# Fitting a minibinder around a phenylalanine

A phenylalanine projects from a helix of our target, an SRPBCC family protein from Actinomycetota. Its aromatic ring belongs to a largely nonpolar patch bordered by loops and a few positive charges, and a 93-residue minibinder is modelled against it. All the structures and binding effects described here come from computational prediction, with no laboratory measurement behind them.

Target sequence: MAAAYSISRTDILDAPAAAIFAHLEDFHAWENWSPWEQVDPDMERRYSGAERGVGARYEWSGDTKAGSGSMEIVDAAAGRQVVIDLRFTKPIKGINPTTFTLTPLGPDSTEVTWHMTGRRGPFLRALSRLIKMDKILGEQFERGLASLGRAARTGPAPGQP

Starting binder sequence: SDDDEDDEARDEAEEPFIEALLDLAESGSTDPAAIRRAIEEMDRLIEKHGLDPESMANMLALVANVPYVPEPIRAALEPEAERLEARARRLRQ

Here is the predicted structure of the unmutated complex.
Amino acid sequence: MAAAYSISRTDILDAPAAAIFAHLEDFHAWENWSPWEQVDPDMERRYSGAERGVGARYEWSGDTKAGSGSMEIVDAAAGRQVVIDLRFTKPIKGINPTTFTLTPLGPDSTEVTWHMTGRRGPFLRALSRLIKMDKILGEQFERGLASLGRAARTGPAPGQP
Amino acid sequence: SDDDEDDEARDEAEEPFIEALLDLAESGSTDPAAIRRAIEEMDRLIEKHGLDPESMANMLALVANVPYVPEPIRAALEPEAERLEARARRLRQ
């Protein structure tokens, strides 16, 4: 029987909530900060649906390390939250609801939580213990949040190549 | 529902294979005879429980790429994964 799990990391980013939200709601901007985008720089990327926000869709297909999957923004509250239907298809299928929650602390300070849940069958549970998958994923989330803060402070608005 | 019961039965059928595979990986063995016996046991479990060769090949390939796995184990798992994938391709055709 598959068992539920979750990975959650929180950081205080030196950027306005609106700027951070703009980077999250547009999958083209994810190249500027996501730790997963650096795993296979040559991976295939496909963007579809809405340009940004609810209904925006992103697909990737990379090498054995990056795997393949998709994301769709299924709910959003401007400056506060982005909810993503994240799905992995290779090497092992997974469905991983993902939420970014933003809490403004000041004009240039925002608390951001990256929360992902999922289920693991017996093999993935055992493999996860063997390789300490939750620790690896959590460290990726921490690095990604740090990069997101930097991108939101220093980069141009999302959607610029 | 019937889908939940099928998933539980499939999980139970796969569990002995998964345990054997991860026991081999965690053992750190460099003994060729012990590794061969573990591979043979995994093959027996595939037949005994009617396991899907493609799914089992994927599991072998993933474990072979774990950084801690000693080279003798990796060298045994990779050809076995290829053999099972080839079998799966033939069954689809």

The phenylalanine is the target's F123. At the start, the binder surrounds it with I18 from helix 1 and M59, L62 and V63 from helix 3. Each design below is made from, and compared with, the parent sequence, meaning the best one so far.

## The edge beside L130

The first design makes the substitution A25V in binder helix 1, where the alanine has no consistent contact with the target. It ranks about the same, and the parent sequence stays. Valine finds no steady partner either, while elsewhere the binder's E15 meets target P122 and its E26 leaves target L130.

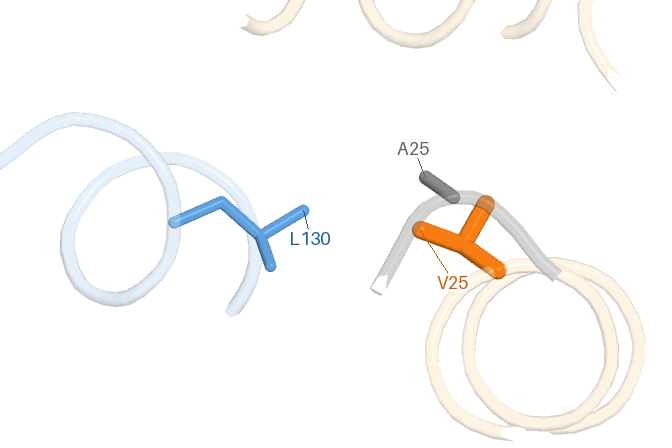
A25V near target L130, with the old side chain in gray, the new one in orange and the target in blue. The close-ups each come from a single predicted structure, whose polar contacts are dashed; the text goes by what most predictions agree on, which may be fewer bonds.

Y68K changes the loop after binder helix 3, where the tyrosine only grazes target L130. The result is a large predicted gain, and this becomes the parent sequence. K68 rests against L130, the binder's L22 now reaches both F123 and L130, and its E15 touches P122. Lysine carries its charge at the end of a flexible hydrocarbon chain, which may settle against a leucine more easily than a rigid ring does.

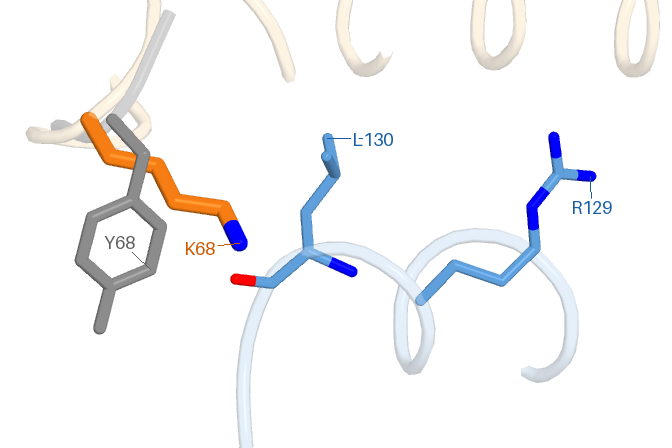
Y68K beside target R129 and L130.

## Around the F123 ring

L62V shortens a helix 3 side chain that lies against target P91, I92 and F123. The design comes out ahead in the prediction, so V62 is carried forward. Valine keeps P91 and F123, gives up I92 and picks up L127. A compact nonpolar residue probably lets the helix sit more comfortably between the target's loop and helix.

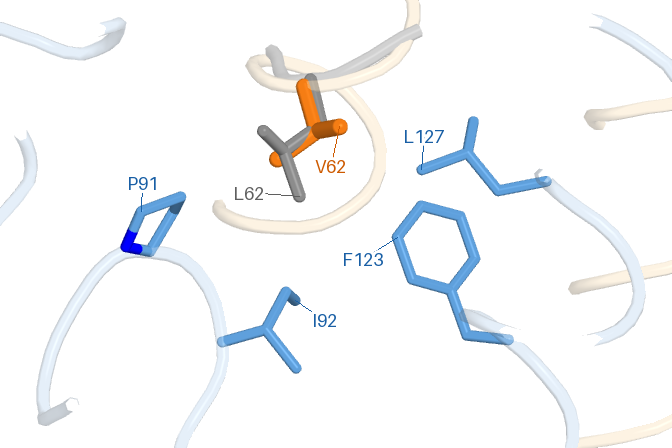
L62V among target P91, I92, F123 and L127.

One turn back along helix 3, M59Y replaces a methionine that touches target F123. Predicted binding is essentially unchanged, and methionine stays. The tyrosine contacts I92 as well as F123, and binder E54 forms a salt bridge with target K90, but binder V66 loses L130. These shifts may simply offset one another.

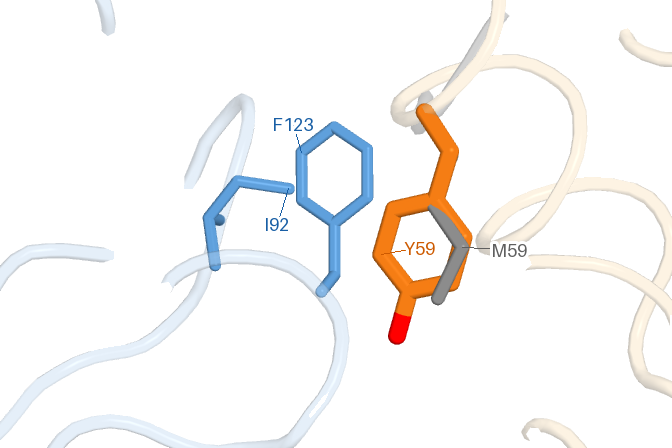
M59Y with target I92 and F123.

In helix 1, I18W puts tryptophan in place of an isoleucine that sits against target P122 and F123. This design ranks worse and is set aside. W18 keeps only F123, and the binder loses its L22 contact with F123, its A25 contact with L130 and its E19 salt bridge to R129. New salt bridges to target R125 and K90 do not appear to compensate. The bulky ring likely disturbs how helix 1 lies along the target.

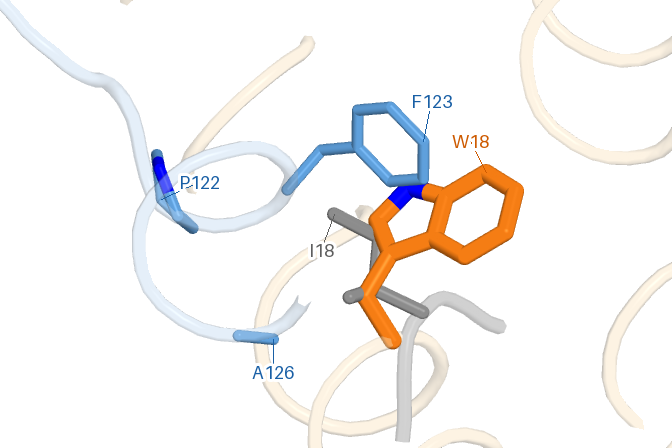
I18W facing target P122, F123 and A126.

E15L/V63L alters both helices: the binder's E15 touches target P122, and its V63 touches F123. The pair comes out level with the parent sequence, and neither is kept. L15 adds target M1 and L63 adds L127, while binder residues 23, 25 and 26 lose contacts with R129 or L130. Extra nonpolar packing in one place may come at the expense of the fit farther along.

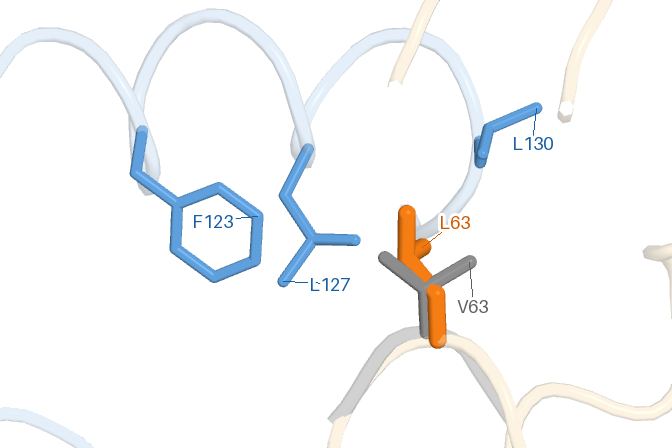
V63L with target F123, L127 and L130.

## The flanking helix and loops

L22I/N65L changes a helix 1 leucine that contacts target F123, A126 and L130, along with a helix 3 asparagine that contacts target T64. The design is predicted to bind better and becomes the parent sequence. I22 leaves F123 and spans A126, L127, R129 and L130, while the binder's L65 lies against the target's T64 and K65. The salt bridge from binder E54 to K90 also appears, although V62 loses L127 and V66 loses L130.

Isoleucine may match the surface of the target helix more closely, and leucine may suit the carbon-rich parts of threonine and lysine. Because the substitutions arrive together, the gain cannot be assigned to either one.

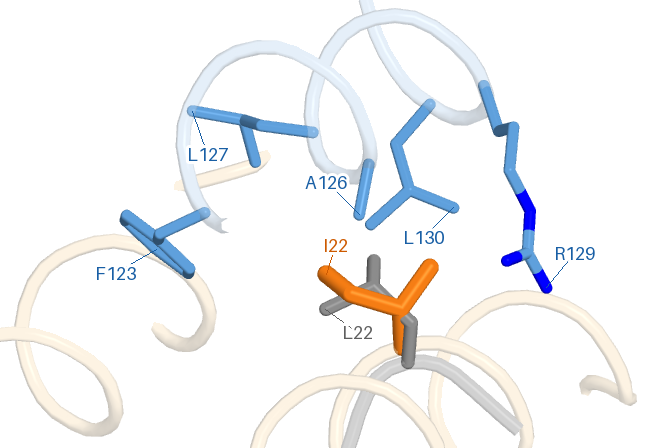
L22I alongside target F123, A126, L127, R129 and L130.

V66I enlarges a binder loop residue that rests on target I131. The ranking hardly moves, so valine remains. Isoleucine reaches L130 in addition to I131, a reminder that an added contact need not bring a predicted gain.

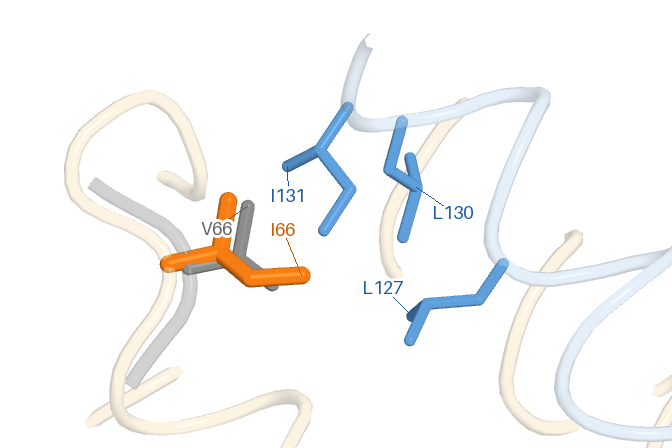
V66I near target L127, L130 and I131.

## The charged rim at R129

E5M/E26S removes two binder glutamates. E5, in the loop before helix 1, has no regular partner on the target, whereas E26 in helix 1 lies against R129 and L130 and forms a salt bridge with R129. Affinity is expected to stay about the same, and the parent sequence is retained. M5 finds no lasting contact, and S26 only brushes L130. The salt bridge may be worth little, as is common where water competes for the charges.

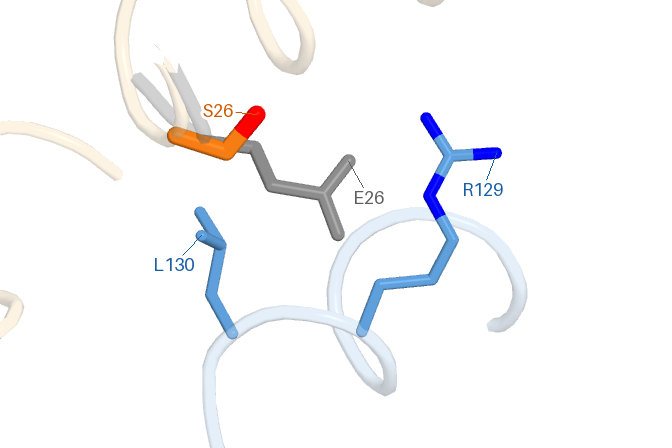
E26S beside target R129 and L130.

E26A changes that same glutamate alone, replacing the partner of target R129 and L130 with a methyl side chain. The prediction shows neither gain nor loss, and E26 stays. Alanine makes only glancing contact with both residues, which supports the inference that this salt bridge is dispensable.

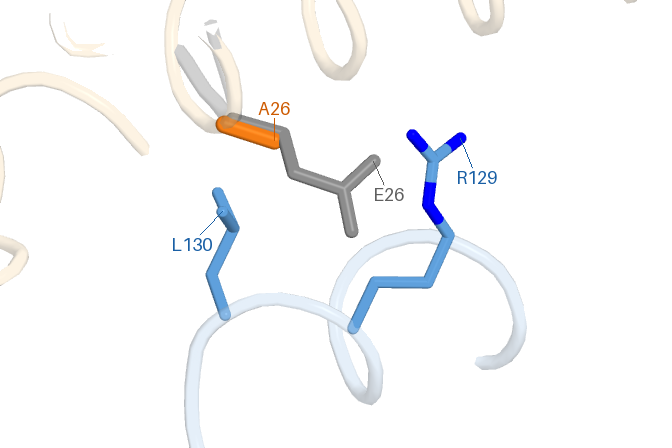
E26A beside target R129 and L130.

## Helix 3 against the target loops

V62E/L65Q puts polar side chains where the binder's V62 meets target P91 and F123 and its L65 meets target T64 and K65. The design comes out far behind in the prediction and is dropped. The binder cannot be placed reliably on the target, so there are no new contacts to interpret. Burying a charge beside proline and phenylalanine is a plausible cause, though the glutamine may contribute too.

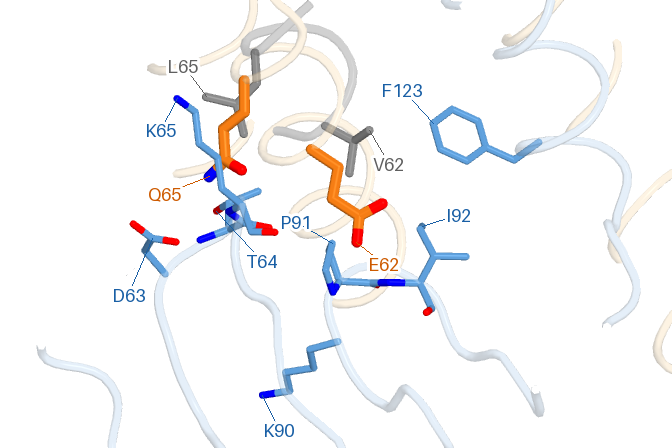
V62E/L65Q laid onto the parent's pose, with target D63, T64, K65, K90, P91, I92 and F123.

V62M/L65P replaces the same valine by P91 and F123, and the same leucine by target T64 and K65. It produces a large predicted loss and is not carried forward. M62 touches I92, F123 and L127, P65 has no stable contact, and the binder's I22 comes away from L127, R129 and L130. Proline lacks the backbone hydrogen that a helix normally uses for hydrogen bonding, and methionine is longer than valine. Either could shift the binder.

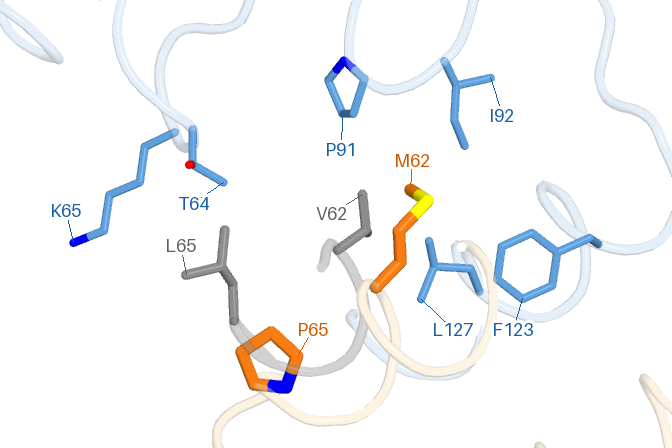
V62M/L65P with target T64, K65, P91, I92, F123 and L127.

E26Q/V62Y neutralizes the glutamate paired with target R129 and puts a ring in place of the valine beside P91 and F123. It ranks far worse, leaving the parent sequence in place. Q26 hydrogen-bonds to R129 and still touches L130, while Y62 contacts P91, F123 and L127, so the contacts alone do not explain the loss. Since position 26 tolerates serine and alanine, crowding by tyrosine is the likelier cause, although that substitution is not tested alone.

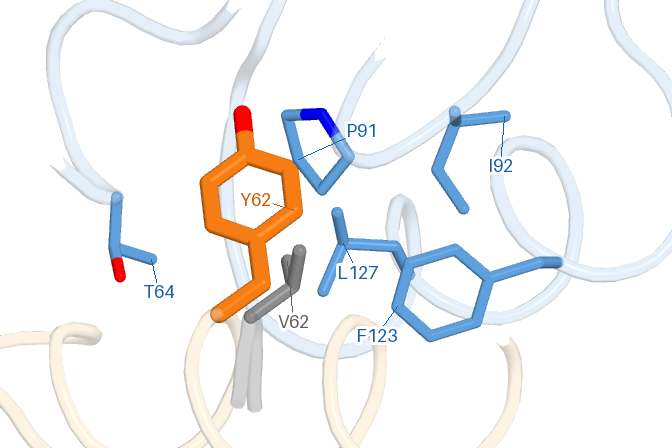
V62Y among target T64, P91, I92, F123 and L127.

## Acidic residues at the periphery

E8V, early in binder helix 1, replaces a glutamate that just skims target M1. Predicted binding holds steady, and the substitution is not kept. Valine makes no persistent contact, suggesting that this position contributes little.

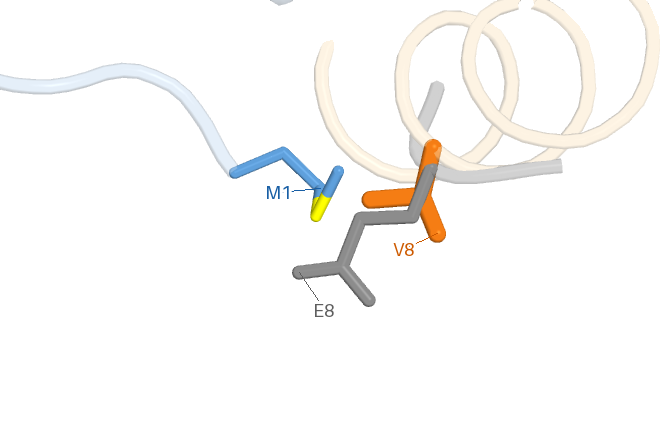
E8V near target M1.

D23E lengthens a helix 1 aspartate that forms a salt bridge with target R129. The design ranks alongside the parent sequence, which keeps D23. E23 makes only slight contact with the arginine, so this salt bridge also seems to matter little by itself.

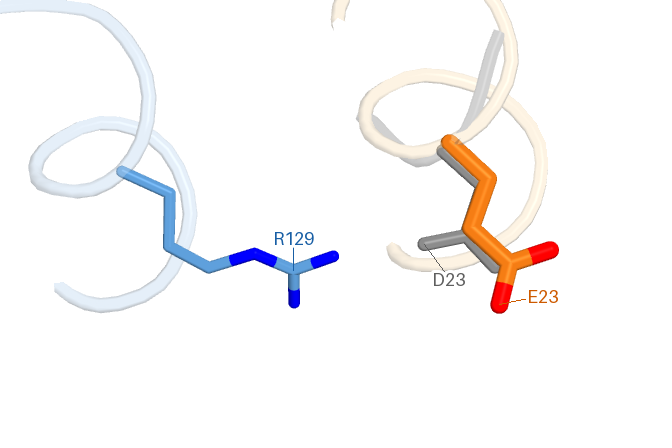
D23E beside target R129.

E5D shortens a glutamate in the binder's opening loop that has no settled contact with the target. No real change in affinity is expected, and E5 remains. Aspartate likewise finds no partner, as fits a position outside the interface.

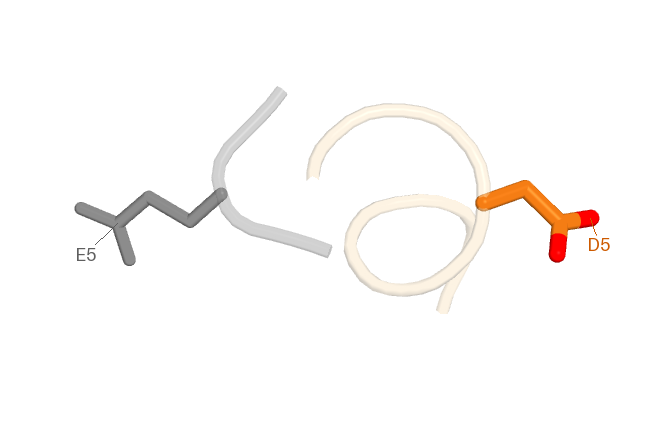
E5D with the old binder laid onto the new pose and no target residue close enough to draw.

## What the surface around F123 asks of a binder

The best design overall carries L22I/L62V/N65L/Y68K. It is predicted to bind far better than the starting sequence, and its interface is modelled with confidence.

Final binder sequence: SDDDEDDEARDEAEEPFIEALIDLAESGSTDPAAIRRAIEEMDRLIEKHGLDPESMANMLAVVALVPKVPEPIRAALEPEAERLEARARRLRQ

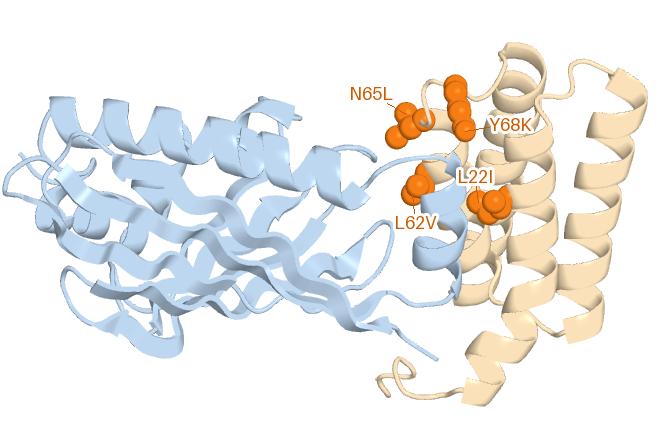
The whole final complex, with the target in pale blue, the binder in pale orange and the side chains that differ from the start as orange spheres.

The predictions favor a close-fitting nonpolar cradle for target F123, built from the binder's I18, M59, V62 and V63. Position 62 does best with compact valine among the residues tried, and position 18 prefers isoleucine to tryptophan. Positions 59 and 63 accept larger side chains without a predicted benefit.

Around that center, the favored binder combines I22 along the target helix with L65 against target T64 and K65, nonpolar residues whose evidence comes as a pair. Binder N58 hydrogen-bonds to the backbone of P91, and V66 covers I131. At position 68, flexible lysine against L130 is strongly favored over tyrosine. Acidic partners for target R129 appear individually replaceable, and the changes at binder positions 5 and 8 make little difference.

The predictions argue against a very bulky ring at position 18, and against designs with a charged or large residue at 62, including those that also put glutamine or proline at 65. On this surface, they reward side chains that fit the available space and let both binder helices stay seated.